# Fitting a nanobody to a helical surface of mixed chemistry

How does a binder cover oily side chains when charged ones sit right beside them? The helices at this site mix leucine, methionine and tyrosine with glutamate and arginine, so burying nonpolar surface risks leaving a charge without water or a partner. The target is the UPF0342 protein GX693_02970 from Bacillota, or possibly one domain of it, and the binder is a 118-residue nanobody.

Target sequence: MNPYDLAHQLSKALQSSSQFVSFKQAQDKIKSDPSAQEMLVDFRRQQLQLQRQMMAGLEVAPEQEEKLEKLHSIINMNAYIKEFMEAEYRLAVLMRDIEKIIADSLVGLVDPKLFSASLEDLMGEAEEEEEEEK

Starting nanobody: QVQLVESGGGLVQAGGSLRLSCAASRSISILPVVGWYRQAPGKQRELVADILNPDITYYADSVKGRFTIARDNAKNTAYLQMNSLKPEDTAVYYCNAKLNPLGSSELWGQGTQVTVSS

Predicted structure:
Amino acid sequence: MNPYDLAHQLSKALQSSSQFVSFKQAQDKIKSDPSAQEMLVDFRRQQLQLQRQMMAGLEVAPEQEEKLEKLHSIINMNAYIKEFMEAEYRLAVLMRDIEKIIADSLVGLVDPKLFSASLEDLMGEAEEEEEEEK
Amino acid sequence: QVQLVESGGGLVQAGGSLRLSCAASRSISILPVVGWYRQAPGKQRELVADILNPDITYYADSVKGRFTIARDNAKNTAYLQMNSLKPEDTAVYYCNAKLNPLGSSELWGQGTQVTVSS
Repeated sequence: MNPYDLAHQLSKALQSSSQFVSFKQAQDKIKSDPSAQEMLVDFRRQQLQLQRQMMAGLEVAPEQEEKLEKLHSIINMNAYIKEFMEAEYRLAVLMRDIEKIIADSLVGLVDPKLFSASLEDLMGEAEEEEEEEK
Repeated sequence: QVQLVESGGGLVQAGGSLRLSCAASRSISILPVVGWYRQAPGKQRELVADILNPDITYYADSVKGRFTIARDNAKNTAYLQMNSLKPEDTAVYYCNAKLNPLGSSELWGQGTQVTVSS
């Protein structure tokens, strides 16, 4: 039994999961409603701008925060968008759980005597990488 | 720059309660997912609970029924109410916020120590 065959089976299982199916159904409802689609796309654009600013270490403008707050309040009133965001979150939880299972298989594999602490912060020791030794 | 600051940790006897707070330097309403992770000595960091704005929650099995997560967007704060604490809940607790549930962009706090004595 090799890991690649099992990974393909995992992929098929993901596609039949309730999280995947709910996400696809919620997405299709958004695509059928131009008003909902436009609101979601606008919200996502603002999220992307925020993400880029955070990655660049830039300050978030108060006007951008206010716009996102207003958009978020409005989209939570739309039943299709609310359903979609809930489905997205539940899919993310499933993916995070699977990533942890895979990452846990590597715990204890690498002998720390052969490496400074850098490898240990891949999946469970992020604190050491953020504030390397003082 | 957006920062997360935890408070409310400390020493408590088993069966006791603590409430952790996570204050954001900017509005948390723009942070769709806010949550708490914990790391005990010698163990990997694990998710305790998180909340999708405004009120969709997830709890690790080990804390279900004992812990409650909430967010107060008006105060830019998320809370973790921890009841019926056990010695195995002893850990450093970290606040975490994600901009996109499926993406990789996230913020971490500095951590607050929770110690539960038997």

All structures here are computer models, and every effect on binding is predicted from them, not measured. Residues are numbered sequentially along each chain, without an antibody numbering scheme. Each step makes substitutions in the template, the best design so far, and is compared with it.

## The CDR2 and CDR1 contacts

What happens when I56L moves a side-chain branch in CDR2? The design ranks better and becomes the template. The isoleucine lies against target E86 and Y89, and leucine keeps both while also reaching R90. Branching farther from the backbone probably helps it cover the nonpolar stems of these charged residues. Elsewhere, binder Y58 gains a backbone hydrogen bond with target Y89, while binder R26 loses its salt bridge to target E65 and binder L99 its backbone hydrogen bond to target Q47.

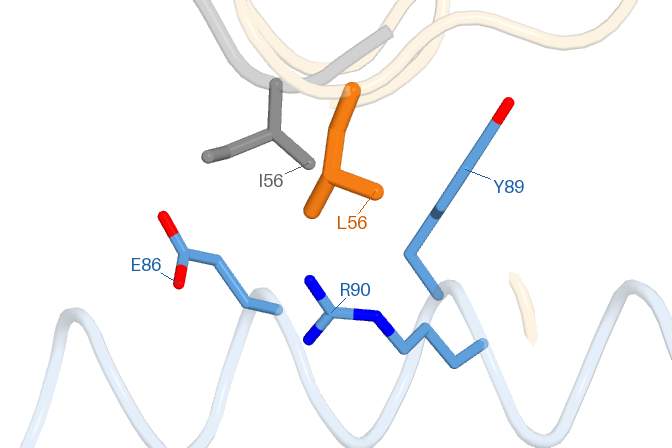
I56L beside target E86, Y89 and R90, with the old side chain gray, the new one orange and target residues blue. Here and below, any dashes link polar atoms that lie close in one sampled model; a bond that most other predictions lack is treated as absent in the text.

How does D50W/L56Y/N100A fare, with two aromatics in CDR2 and a trimmed CDR3 residue? It ranks far worse, and no reliable pose emerges. In the template, binder D50 rests on target Y89, hydrogen-bonds to it and forms a salt bridge with target R96. Tryptophan cannot supply that charge, and two large rings may crowd the helix, but the three substitutions cannot be judged separately.

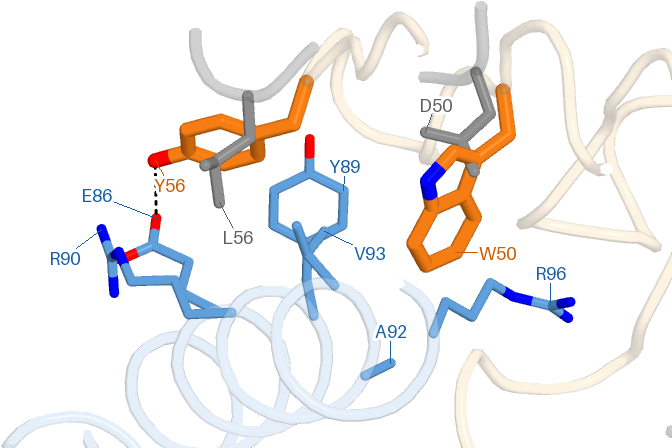
L56Y and D50W with target E86, Y89, R90, A92, V93 and R96.

Does I30L, an exchange of isomers in CDR1, matter? The ranking is about the same, so the template stays. Both residues make a backbone hydrogen bond to target Q47 and contact L68, while leucine trades target L50 for E69. This looks like an even exchange.

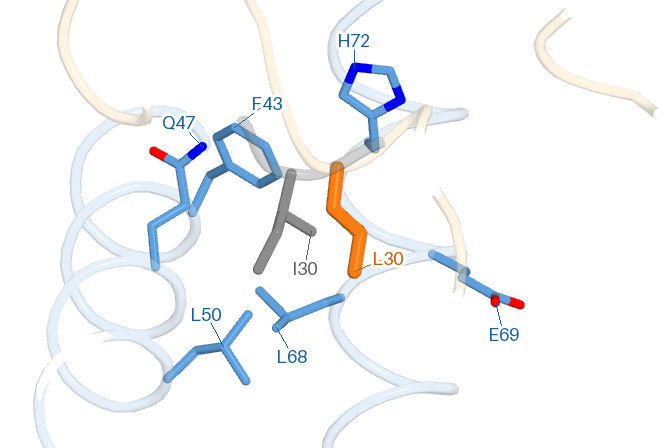
I30L among target F43, Q47, L50, L68, E69 and H72.

What comes of reworking CDR2 with D50I/L52F/L56H? The result ranks far worse, with no dependable placement on the target. The aspartate's polar links are removed, and rings replace two leucines that lie against target E86 and Y89. Lost charge pairing or poor fit could each be responsible.

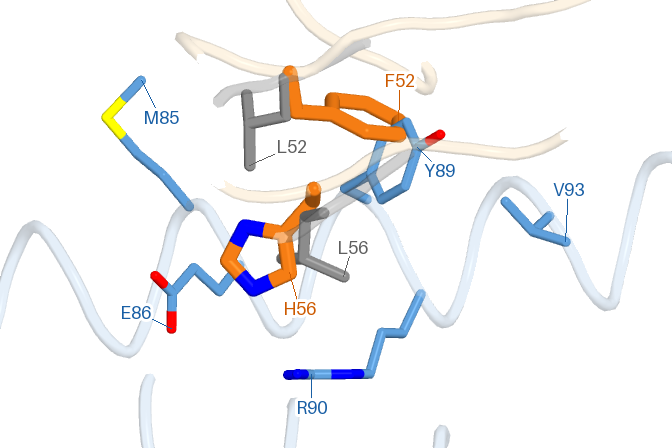
L56H and L52F, laid onto the template's pose, with target M85, E86, Y89, R90 and V93.

## CDR3 and the CDR2 face

Does adding a negative charge to CDR3 through N100E make a difference? The design ranks about level and is not kept. The asparagine only grazes target E88, and glutamate finds no lasting contact, although binder S27 now touches target E65. The new charge can presumably stay in water at little cost.

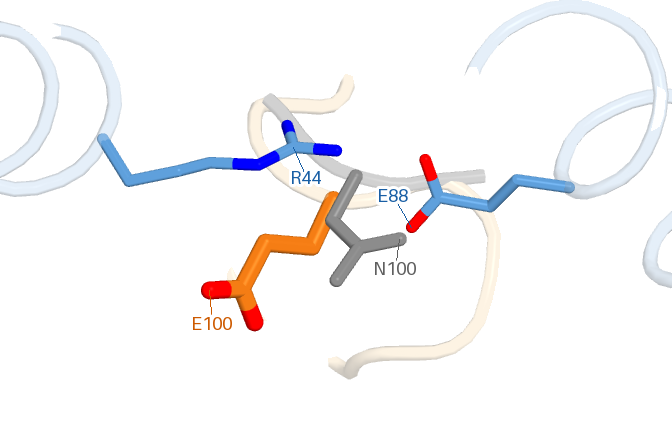
N100E with target R44 and E88.

What does D50P do on its own? It ranks far worse, and the model cannot settle on a pose. Proline can replace neither the side-chain hydrogen bond to target Y89 nor the salt bridge to R96. This single substitution shows that position 50 is sensitive, though proline may also distort the binder's strand, so the lost bonds need not be the whole cause.

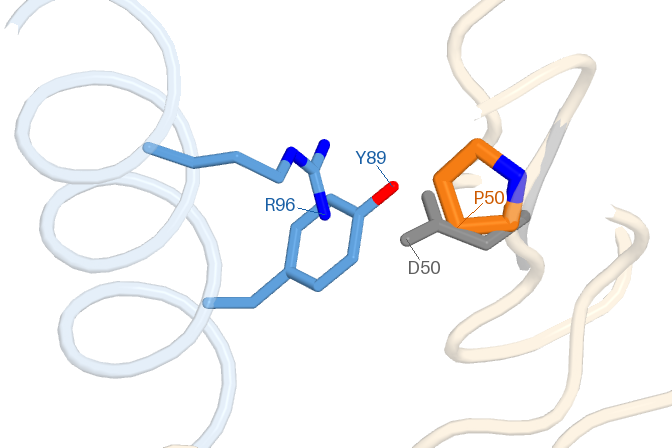
D50P, laid onto the template's pose, with target Y89 and R96.

And L56P, farther along CDR2? This design ranks worse. Proline retains target E86 and Y89 but falls short of R90, and the pose shifts. Binder L47 leaves target R96, and new hydrogen bonds from binder Y37 to target R96 and binder N53 to target H72 do not appear to compensate. Together with I56L, this suggests that reaching R90 is useful.

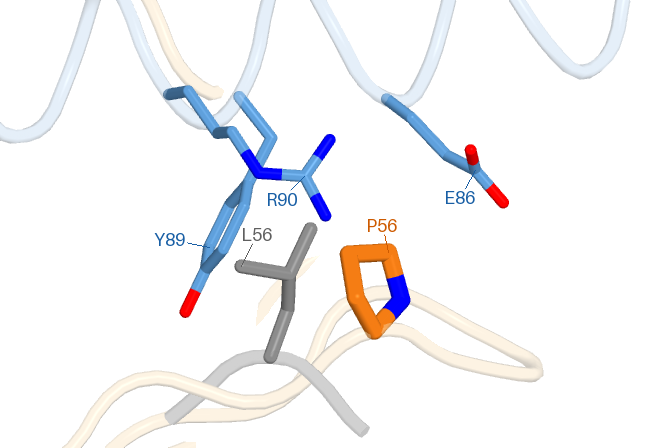
L56P beside target E86, Y89 and R90.

How does S105V, a more hydrophobic residue in CDR3, compare? Its rank is essentially unchanged, and the template stands. Valine sits against target Q51, which serine only brushes, and binder R26 recovers its salt bridge to target E65. These added contacts bring no clear predicted benefit.

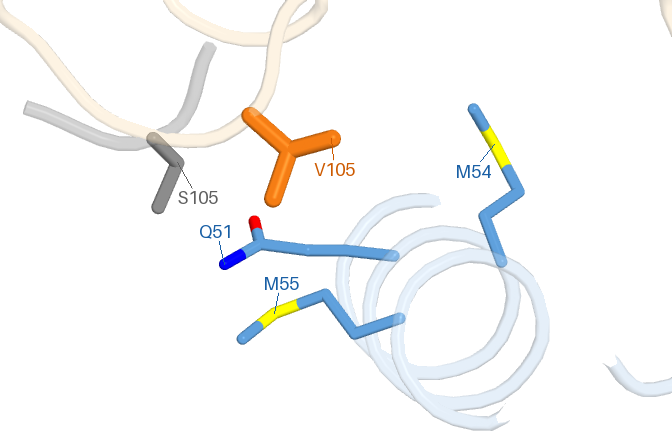
S105V with target Q51, M54 and M55.

## CDR1 and the neighboring loops

What follows when L31Y places an aromatic ring in CDR1? The design ranks better and takes over as the template. Direct contacts do not explain this, since leucine merely skims target Q47 and tyrosine merely skims E65. Binder R26 regains its salt bridge to target E65 and binder L99 its backbone hydrogen bond to target Q47, while binder L102 loses target F23. Tyrosine may help the loops settle, but the salt bridge alone is an unlikely cause, because it also returns with S105V.

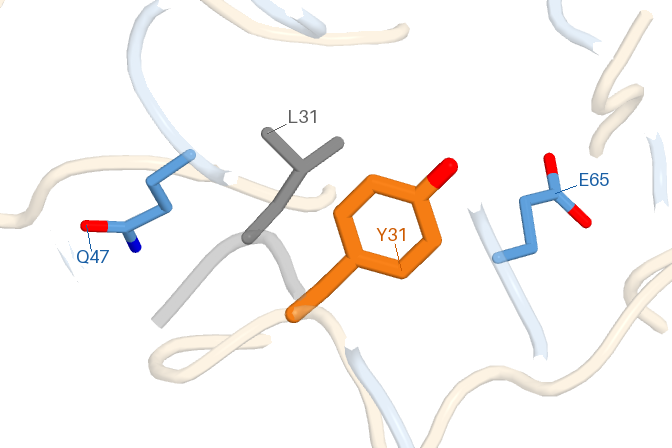
L31Y with target Q47 and E65.

Does S29N, a larger polar residue in the same loop, change anything? The two designs rank about alike, so serine stays. Each residue makes a backbone hydrogen bond with target H72, and the amide adds no new contact.

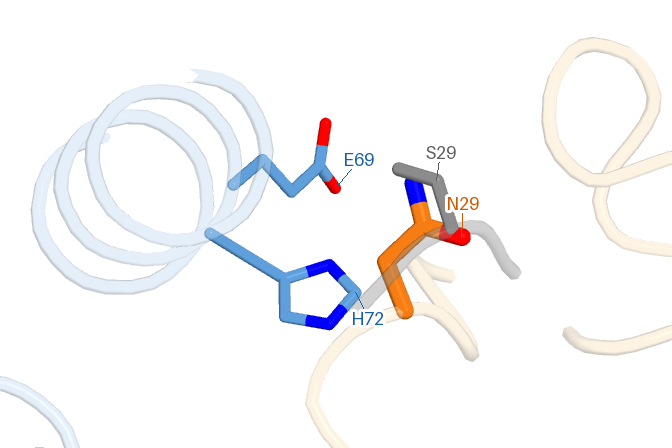
S29N near target E69 and H72.

Where does S29T/Y31G/D50R land? It ranks far worse and yields no trustworthy pose. Arginine puts a positive charge where aspartate pairs with target R96, making repulsion plausible. Glycine also removes the newly adopted tyrosine and may loosen CDR1, so the loss cannot be assigned to one substitution.

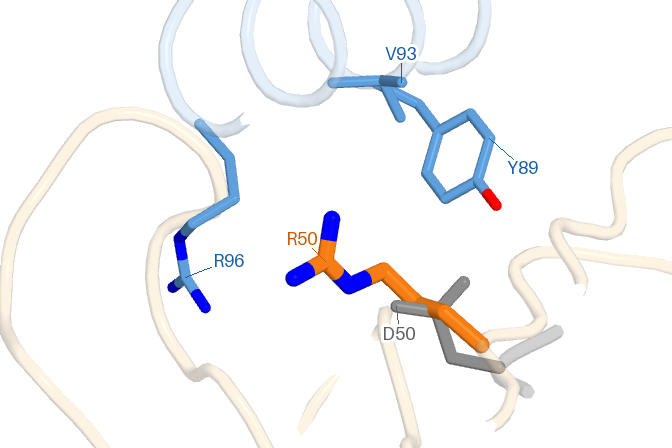
D50R with target Y89, V93 and R96.

What is the effect of R26S/Y31L/P101R, spanning CDR1 and CDR3? The combination ranks worse. Serine gives up the salt bridge to target E65, and the restored leucine has no stable target contact. R101 extends beyond the proline's contact with target E88 to Y89 and A92, but neighboring binder L102 loses target L91 and A92. The arginine may be displacing useful nonpolar packing, though either CDR1 substitution could also account for the decline.

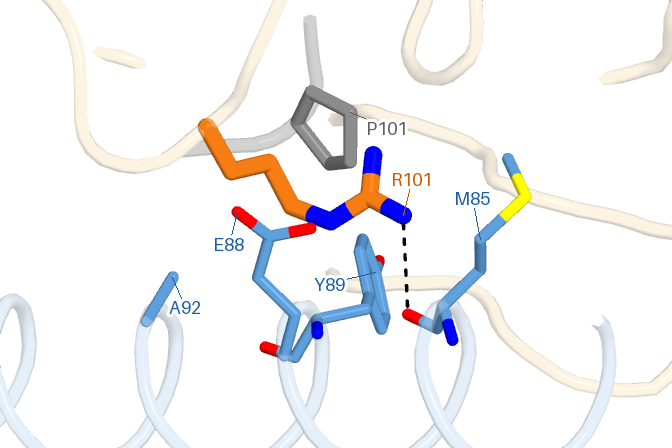
P101R with target M85, E88, Y89 and A92.

## The CDR3 and CDR1 contacts

What does shortening a CDR3 side chain with N100S do? The rank hardly moves, and the template is retained. Serine hydrogen-bonds to target E88, which asparagine only grazes. Binder L102 regains target F23, while binder I30 loses target E69. An exposed hydrogen bond often just replaces one made with water, which would fit the tolerance also seen with N100E.

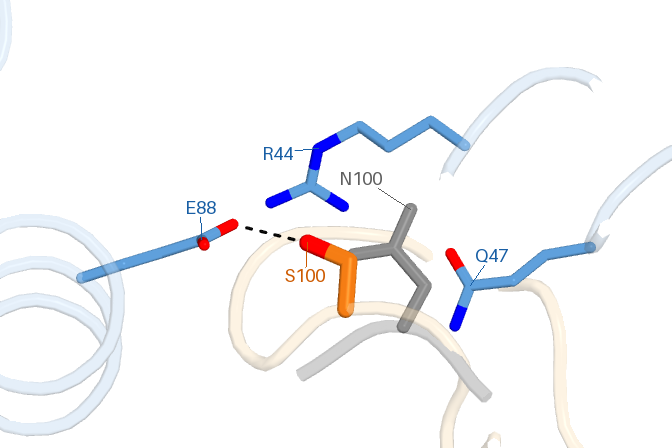
N100S with target R44, Q47 and E88.

How does exchanging three serines, S27G/S29F/S105G, turn out? It ranks better and becomes the template. In place of the serine's backbone hydrogen bond to target H72, F29 lies across L68, E69 and H72. G27 gives up a hydrogen bond to target E69, and G105 keeps only slight contact with target Q51. Binder V2 and R26 now reach target M54, while binder I30 leaves target L68 and E69 and gains a backbone hydrogen bond to Q47. The ring's broad coverage is an appealing explanation, but the glycines may help the loops adjust, and none of the three is tested alone.

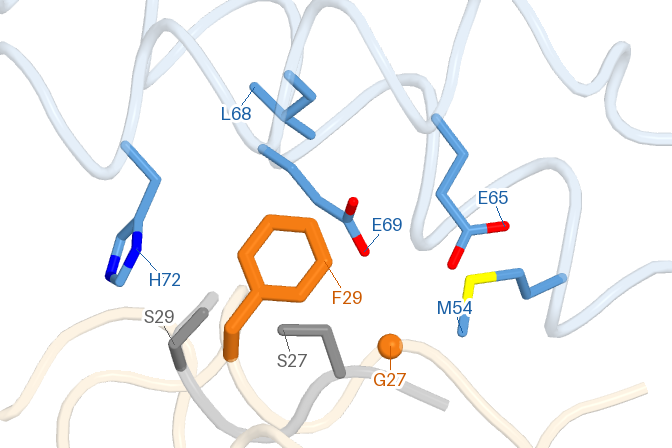
S29F and S27G with target M54, E65, L68, E69 and H72.

What about R26Y/N53I/L102Y, with one substitution in each CDR? This variant ranks worse and is set aside. Y26 keeps target M54 but loses V60 and the salt bridge to E65. I53 touches target E86 without the asparagine's hydrogen bond. Y102 holds target E88 and A92 but loses F23 and L91, perhaps because a flat ring fits there less well than leucine. Binder K98 also comes close to the like-charged target R96. Any of these changes could contribute.

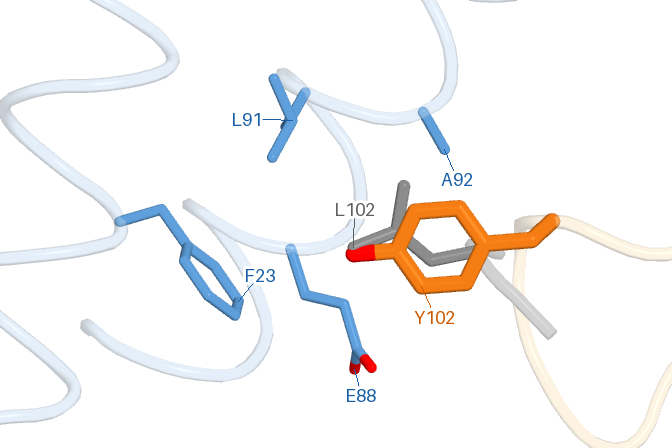
L102Y with target F23, E88, L91 and A92.

## What this target wants from a binder

The best design overall carries S27G/S29F/L31Y/I56L/S105G. It ranks far better than the starting nanobody, and its interface is predicted with confidence.

Final nanobody: QVQLVESGGGLVQAGGSLRLSCAASRGIFIYPVVGWYRQAPGKQRELVADILNPDLTYYADSVKGRFTIARDNAKNTAYLQMNSLKPEDTAVYYCNAKLNPLGSGELWGQGTQVTVSS

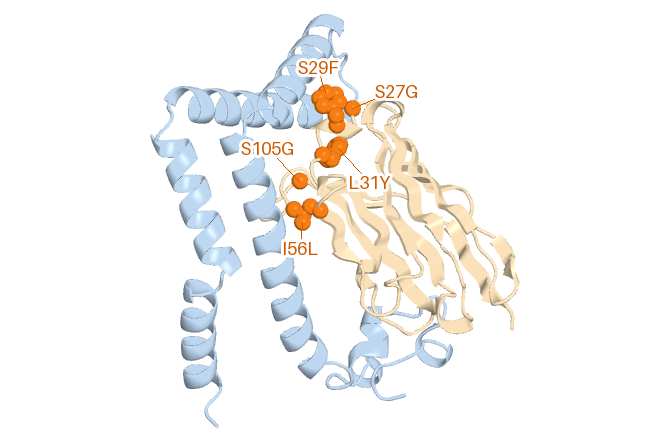
The whole final complex, with the target pale blue, the binder pale orange and side chains that differ from the start as orange spheres.

The predictions favor an interface centered on target Y89, surrounded by binder V33, D50, L52, L56, Y58 and P101. Position 50 appears to need aspartate, which engages both target Y89 and R96. Every design replacing it ranks far worse, although only proline is tried alone. At position 56, leucine outranks isoleucine and proline, probably by reaching target R90.

In CDR1, the favored design has tyrosine at 31, now resting on target Q51, and phenylalanine at 29 over target L68, E69 and H72, the latter supported only together with glycines at 27 and 105. With less certainty, the models favor keeping binder R26 paired with target E65, binder N53 hydrogen-bonded to target E86, and the aliphatic binder L102 against target F23, L91 and A92. Positions 30 and 100 tolerate the single substitutions tried, without gain.

The predictions argue against proline at 50 or 56, and against combinations that crowd CDR2 with rings or strip away its charge pairing. They favor nonpolar side chains that fit the helices while leaving the charged partnerships intact.